# Shaping a minibinder against CsoR

The target is CsoR, a copper-sensing transcriptional repressor from Bacillota. The binding site is mostly helical and mixes hydrophobic side chains with polar and charged ones.

Target sequence: MLNEHEQANIKTRLRKISGQINGIEKMVDEKRYCVDVLQQVMAARSALNQVALIILESHTKSCVVTAIQENRTEESVKELVDVLARFTK

Starting minibinder, 91 residues: SEEYSKLALEFGKQLADTEDGKILIKKLIEVINNADEDQPPVTKGAAQLAVPIIMFSKEKEEQLEGFLSVLSEENREMAEEIVEEMEELMQ

The two are predicted to dock like this:
């Protein structure tokens, strides 16, 4: 669950990414060099990945809290490993 | 916060020297190394979880050196501060 600070940070980042995507669309309209467009696509992808890391970190903290407060460490660890494997390389 | 740090210590103590703990450390290193410079809370959070697992392990000194050696200088300094913080809480 995201707190207010995390939510605000994520929304700010997503607004910037929206601008990047709009810029990419404009570059396509202007028939810009394909490699330059590709570089901007990769930058937007990287920016989205950073948002994913913020969400992942928040989920990880929640899993640790739950594991200890509810004595469910084995279950929480297996979820963390699975989630991290899916959303990091 | 200090409250989360205490929970992370208890969590790490249960994972030290386990296969799941070793896997989790590797994934947390990936989080630290893939985070942009402007995401200190993400890198700190990952280190706060990884460091206790290492500090309760049988080969603590070797594992800590290995963990620190794969981090950038900035992240290594941050991780060393977390080690000191955890050592104080363990007393």
């Amino acid at each position: 669950m995201l707190n207010e600070h995390e939510q605000a940070n994520i929304k700010t980042r997503l607004r910037k990414i929206s601008g990047q995507i709009n810029g990419i669309e404009k570059m396509v309209d202007e028939k810009r060099y394909c490699v330059d467009v590709l570089q901007q696509v990769m930058a937007a992808r990287s920016a989205l990945n950073q948002v994913a890391l913020i969400i992942l970190e928040s989920h990880t903290k929640s899993c640790v809290v739950t594991a200890i407060q509810e004595n469910r460490t084995e279950e929480s660890v297996k979820e963390l490993v699975d989630v991290l494997a899916r959303f990091t390389k | 916060s200090e409250e989360y740090s205490k929970l992370a210590l208890e969590f790490g103590k249960q994972l030290a020297d386990t296969e799941d703990g070793k896997i989790l450390i590797k994934k947390l290193i990936e989080v630290i190394n893939n985070a942009d410079e402007d995401q200190p809370p993400v890198t700190k959070g990952a280190a706060q979880l990884a460091v206790p697992i290492i500090m309760f392990s049988k080969e603590k000194e070797e594992q800590l050196e290995g963990f620190l050696s794969v981090l950038s200088e900035e992240n290594r300094e941050m991780a060393e501060e977390i080690v000191e913080e955890m050592e104080e809480l363990m007393q």

Every structure and every effect on binding described here comes from computation, not experiment. All substitutions are in the binder, and each mutant is built from and compared with the running best, initially the starting design.

## 1. V42S

What does serine do in place of Val42 in helix 3?

Prediction: It is predicted to diminish binding. Valine rests against target Leu53, Ile54 and Glu57, and the smaller, polar serine probably covers this largely nonpolar patch less well. The mutant cannot be placed reliably on the target.

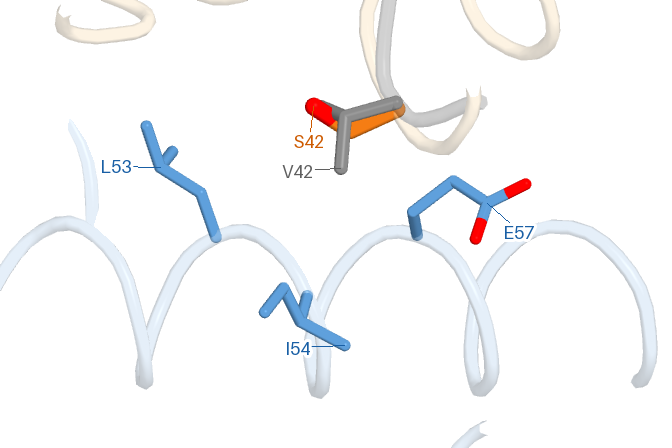
V42S overlaid on the earlier pose, with the old side chain gray, the new one orange, and target Leu53, Ile54 and Glu57 blue. These views use one predicted model apiece and draw its polar contacts as dashes; the text counts only contacts that most of the models share.

## 2. L15V

What follows from shortening Leu15 in helix 1 to valine?

Prediction: A boost in binding is predicted, and L15V enters the running best. Both side chains touch target Val77, while binder Phe11 loses contact with target Leu80. These contacts do not explain the gain.

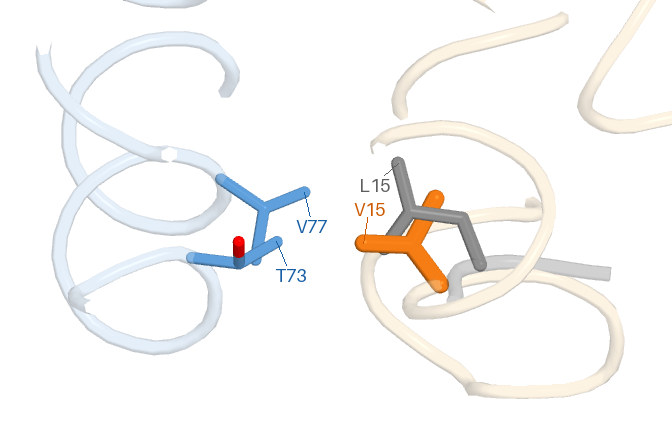
L15V beside target Thr73 and Val77.

## 3. L7F

How does phenylalanine fare in place of Leu7 in helix 1?

Prediction: It is predicted to diminish binding sharply. Leucine lies against target Val65 and Ile68, whereas the mutant has no dependable bound arrangement. The rigid ring may be too bulky for this spot.

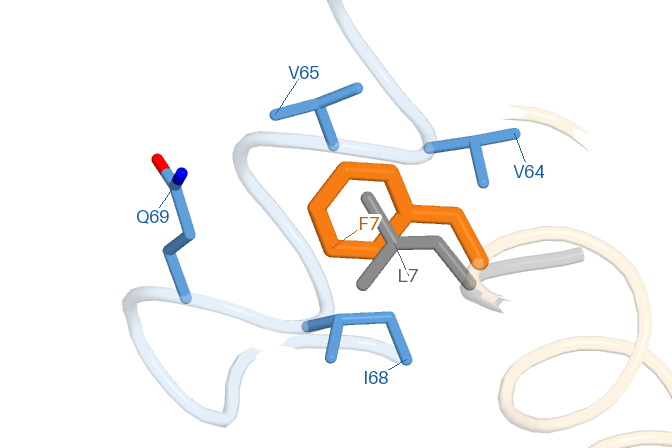
L7F overlaid on the earlier pose, near target Val65 and Ile68.

## 4. F11K, K27I, Q39E

What happens when F11K in helix 1, K27I in helix 2 and Q39E in a loop are combined?

Prediction: Binding is predicted to diminish greatly. Phe11 nestles among target Val64, Ala67, Ile68, Thr73 and Val77, Lys27 meets target Leu84 and Ala85, and Gln39 hydrogen-bonds to target Gln50. No convincing complex emerges. Putting a charge in Phe11's hydrophobic surroundings is a plausible cause, though it is not tested alone.

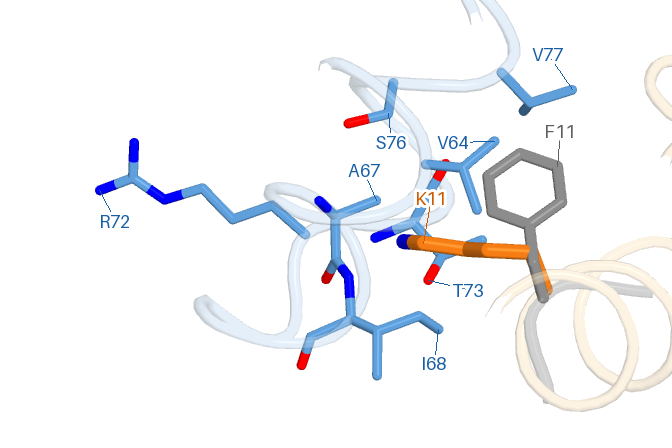
F11K overlaid on the earlier pose, among target Val64, Ala67, Ile68 and Val77.

## 5. Y4Q

What if Tyr4 in helix 1 becomes glutamine?

Prediction: This is predicted to diminish binding markedly. Tyrosine lies across target Lys61, Val64 and Val65, while glutamine keeps no lasting contact, probably because it lacks the ring's broad packing surface.

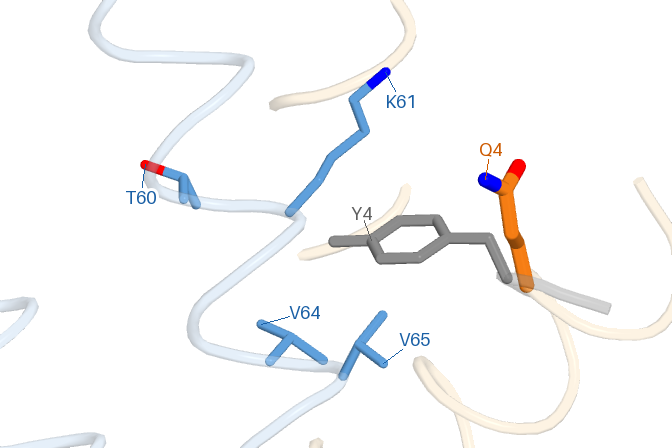
Y4Q near target Lys61, Val64 and Val65.

## 6. Y4F

And if Tyr4 becomes phenylalanine?

Prediction: This too is predicted to diminish binding greatly. The ring still meets target Lys61 and Val64 but not Val65, and binder Asp38 and Gln39 lose their hold on target Arg13. The tyrosine hydroxyl may help position the binder, although no hydrogen bond shows how.

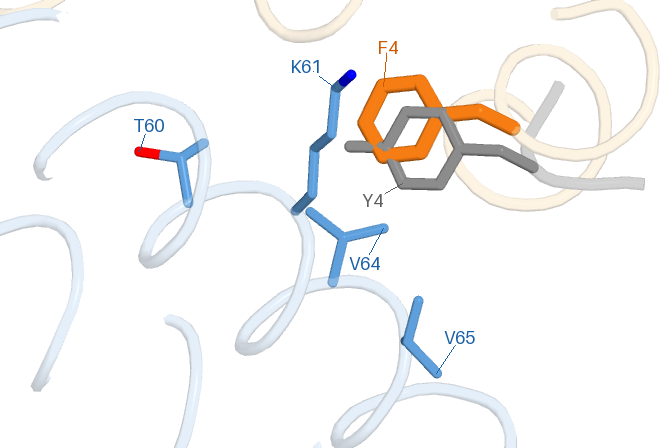
Y4F near target Lys61, Val64 and Val65.

## 7. A8W, F11E, Q39N

How do A8W and F11E in helix 1 fare alongside the loop substitution Q39N?

Prediction: Together they are predicted to diminish binding severely. Ala8 only grazes target Val64, Phe11 covers its hydrophobic patch, and Gln39 reaches target Arg13, Gln50 and Ile54. The mutant's placement is uncertain. Added bulk, a buried charge or a shorter amide could each be responsible.

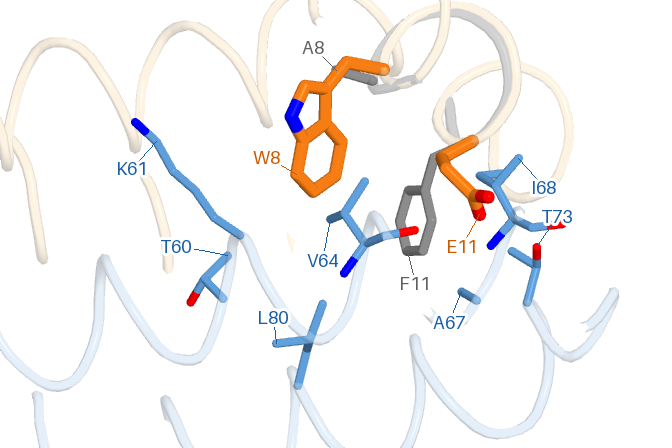
F11E and A8W overlaid on the earlier pose, near target Val64, Ala67 and Ile68.

## 8. L24N

What does asparagine do in place of Leu24 in helix 2?

Prediction: Greatly diminished binding is predicted. Leucine contacts target Leu80, and the mutant finds no clear docking position. A polar amide is probably a poor partner for that hydrocarbon side chain.

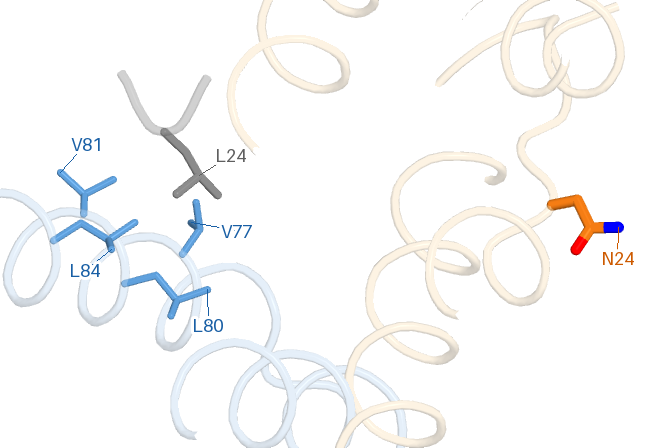
L24N overlaid on the earlier pose, near target Val77, Leu80, Val81 and Leu84.

## 9. Q14M

What if methionine replaces Gln14 in helix 1?

Prediction: It is predicted to diminish binding substantially. Glutamine hydrogen-bonds to target Thr73. Methionine touches target Ala67, Ile68, Asn71 and Thr73 but gives up that bond. The binder shifts, with Tyr4 leaving target Val64 and Val65 and Leu7 leaving target Ile68. New contacts elsewhere apparently do not compensate, suggesting that the hydrogen bond helps align helix 1.

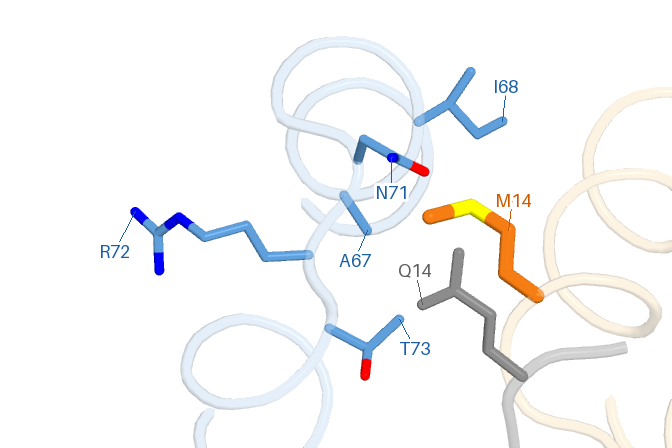
Q14M beside target Ala67, Ile68, Asn71 and Thr73.

## 10. E10D, D20L, E30A

What comes of E10D in helix 1 with D20L and E30A in helix 2?

Prediction: The set is predicted to diminish binding heavily. Glu10 touches target Ile68, Asp20 forms a salt bridge with target Lys78, and Glu30 hydrogen-bonds to target Thr88. Leucine and alanine cannot make those polar links, but without a trustworthy model of the complex the cause stays open.

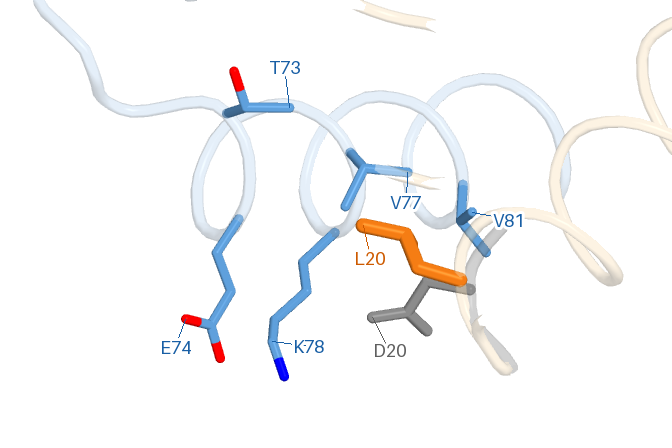
D20L overlaid on the earlier pose, near target Val77 and Lys78.

## 11. A8S, D20W, D36L

What about A8S in helix 1, D20W in helix 2 and D36L in the loop?

Prediction: Binding is predicted to diminish steeply. Ala8 makes little contact, but Asp20 pairs with target Lys78 and Asp36 sits against target Gln50, with a backbone hydrogen bond. The mutant's bound structure is unresolved. Large hydrophobic groups may suit these polar partners poorly.

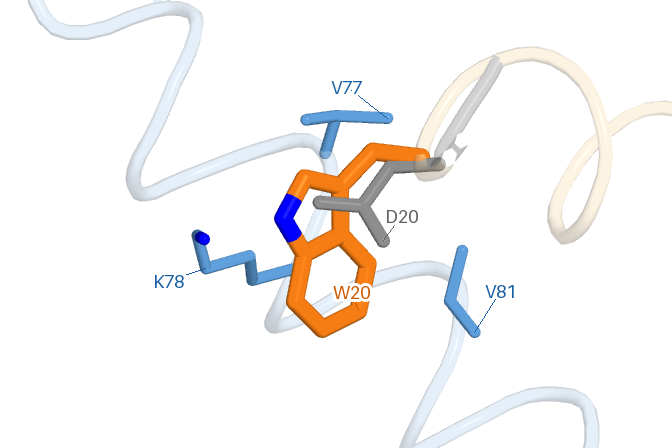
D20W overlaid on the earlier pose, near target Val77, Lys78 and Val81.

## 12. T43V

What happens when Thr43 in helix 3 becomes valine?

Prediction: The substitution is predicted to boost binding and joins the running best. Neither residue makes sustained contact with the target, so the interface offers no explanation. Trading a hydroxyl for a methyl might improve the binder's own packing.

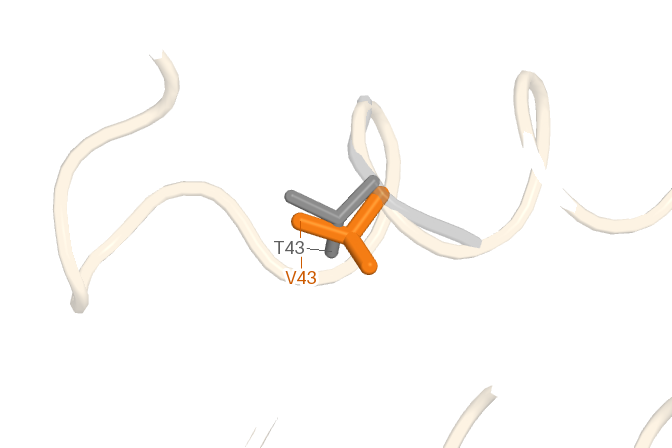
T43V, with no target residue close enough to draw.

## 13. L7A, I23K, K27L

How does L7A in helix 1 combine with I23K and K27L in helix 2?

Prediction: The trio is predicted to boost binding, and all three are carried forward. Ala7 retains contact with target Val65 and Ile68, and Lys23 with target Val81. Leu27 keeps target Leu84 and Ala85 and adds Val81, while binder Tyr4 loses target Val65. Better hydrophobic coverage by Leu27 could contribute, but no substitution can be credited alone.

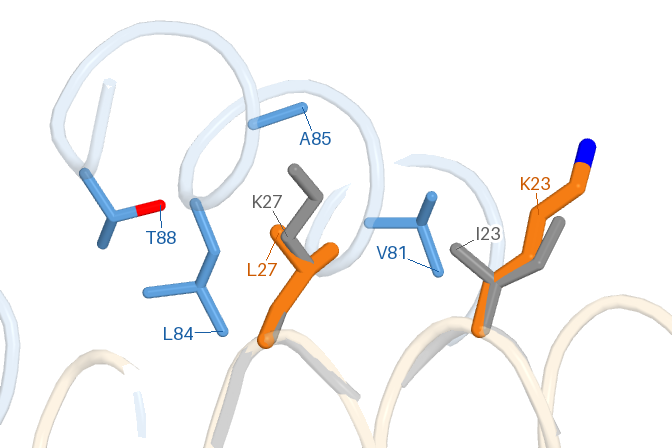
K27L and I23K beside target Val81, Leu84 and Ala85.

## 14. D20S, I25V, V42S

What results from D20S and I25V in helix 2 plus V42S in helix 3?

Prediction: They are predicted to diminish binding. Ser20 still touches target Val77 but loses the salt bridge to Lys78, and position 25 stays off the interface. Ser42 trades packing against target Leu53 and Ile54 for a hydrogen bond to Glu57. Binder Asp36 and Asp38 also release target Gln50 and Arg13, respectively. These losses seem to outweigh new packing elsewhere.

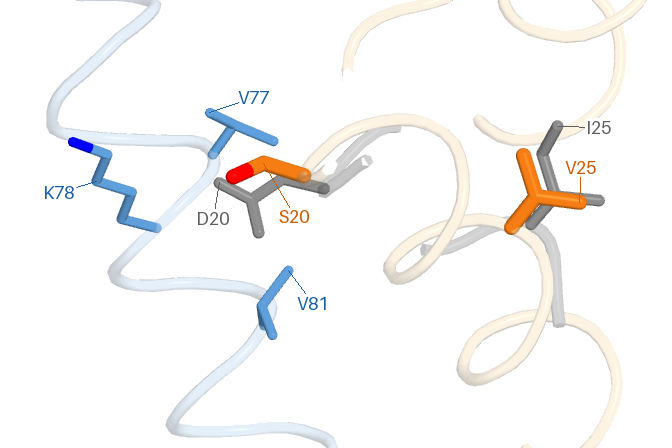
D20S and I25V, with target Val77, Lys78 and Val81.

## 15. Y4H, D20N, L27V

What do Y4H in helix 1 and D20N and L27V in helix 2 do together?

Prediction: They are predicted to diminish binding strongly. His4 keeps target Lys61 but exchanges Val64 for Val65. Neutral Asn20 forfeits the salt bridge to target Lys78, the shorter Val27 no longer reaches target Val81, and binder Ala7 loses target Ile68. Any of these may matter.

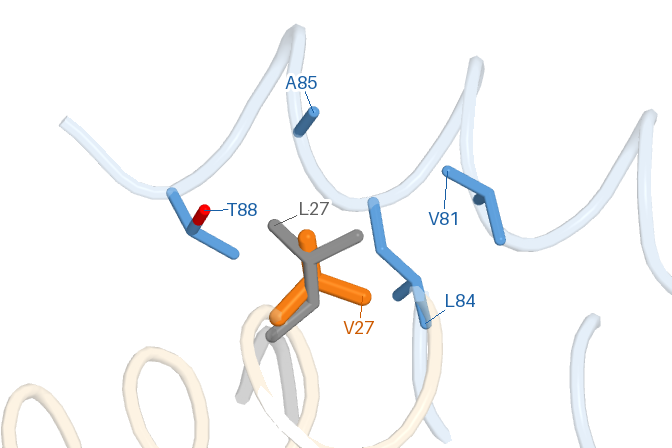
L27V near target Val81, Leu84 and Ala85.

## 16. A46L

What if Ala46 in helix 3 grows to leucine?

Prediction: Binding is predicted to stay about the same, so Ala46 remains. Alanine just brushes target Glu57, whereas leucine rests on target Thr60. Binder Glu3 gains a hydrogen bond to target Gln69, but binder Asn34 and Asp36 lose theirs to target Gln50. Gains and losses may cancel.

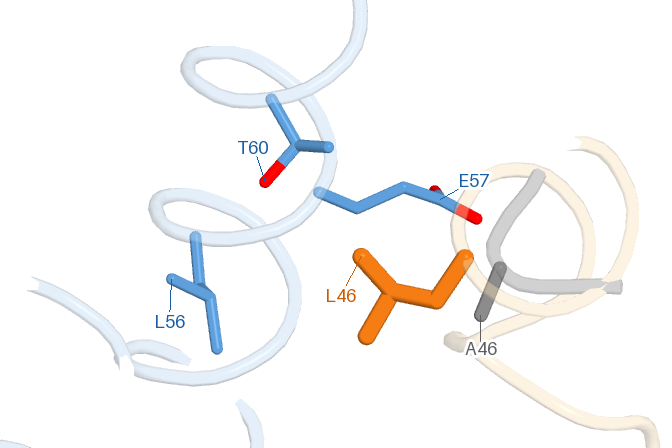
A46L beside target Leu56, Glu57 and Thr60.

## 17. E84K

What does reversing the charge of Glu84 in helix 5 do?

Prediction: Predicted binding is essentially unchanged, and the substitution is not kept. Neither glutamate nor lysine engages the target steadily here, which probably explains the indifference.

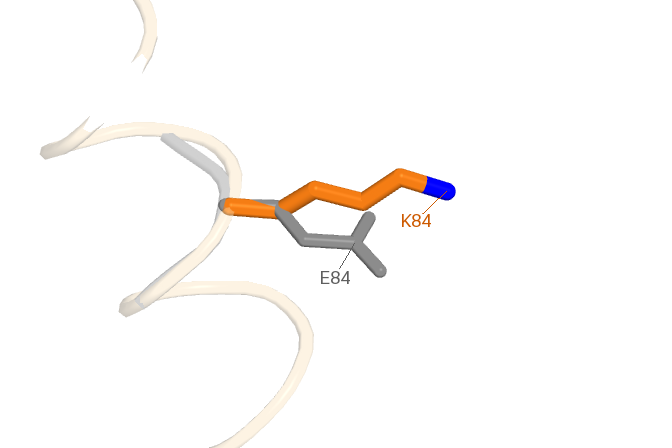
E84K, with no target residue close enough to draw.

## What does this target want from a binder?

The overall best design is mutant 13, which carries L7A, L15V, I23K, K27L and T43V. It is predicted to bind far better than the starting design, and its interface is modelled with confidence.

Final sequence: SEEYSKAALEFGKQVADTEDGKKLIKLLIEVINNADEDQPPVVKGAAQLAVPIIMFSKEKEEQLEGFLSVLSEENREMAEEIVEEMEELMQ

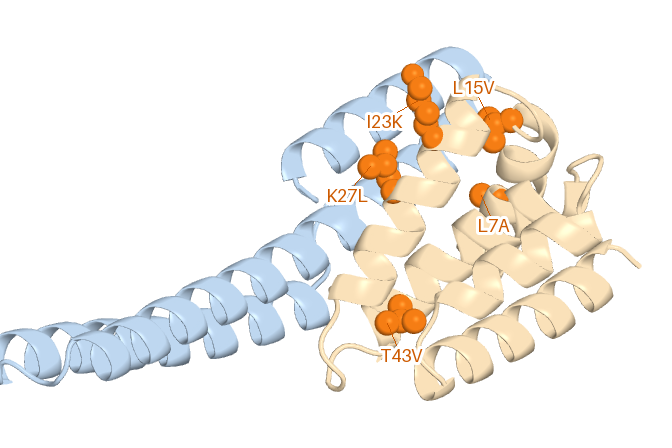
The final complex, with the target pale blue, the binder pale orange and side chains that differ from the start as orange spheres.

The predictions favor hydrophobic packing held in place by polar links. In helix 1, they favor tyrosine at 4, phenylalanine at 11 and valine at 15, along the target surface from Lys61 to Val77, with alanine accommodated at 7. Binder leucines at 24 and 27 cover target Leu80, Val81, Leu84 and Ala85. Valine at 42 suits target Leu53 and Ile54, and valine is also preferred at 43, away from direct contact.

The favored polar links join binder Gln14 to target Thr73, binder Asp20 to target Lys78, and the binder stretch from Asn34 to Gln39 to target Arg13 and Gln50.

The predictions argue against phenylalanine or glutamine at 4, a bulky ring at 7, methionine at 14, and small polar residues at 24 or 42. Placing a charge at 11 and removing the one at 20 also look unfavorable, though that evidence comes only from combined substitutions.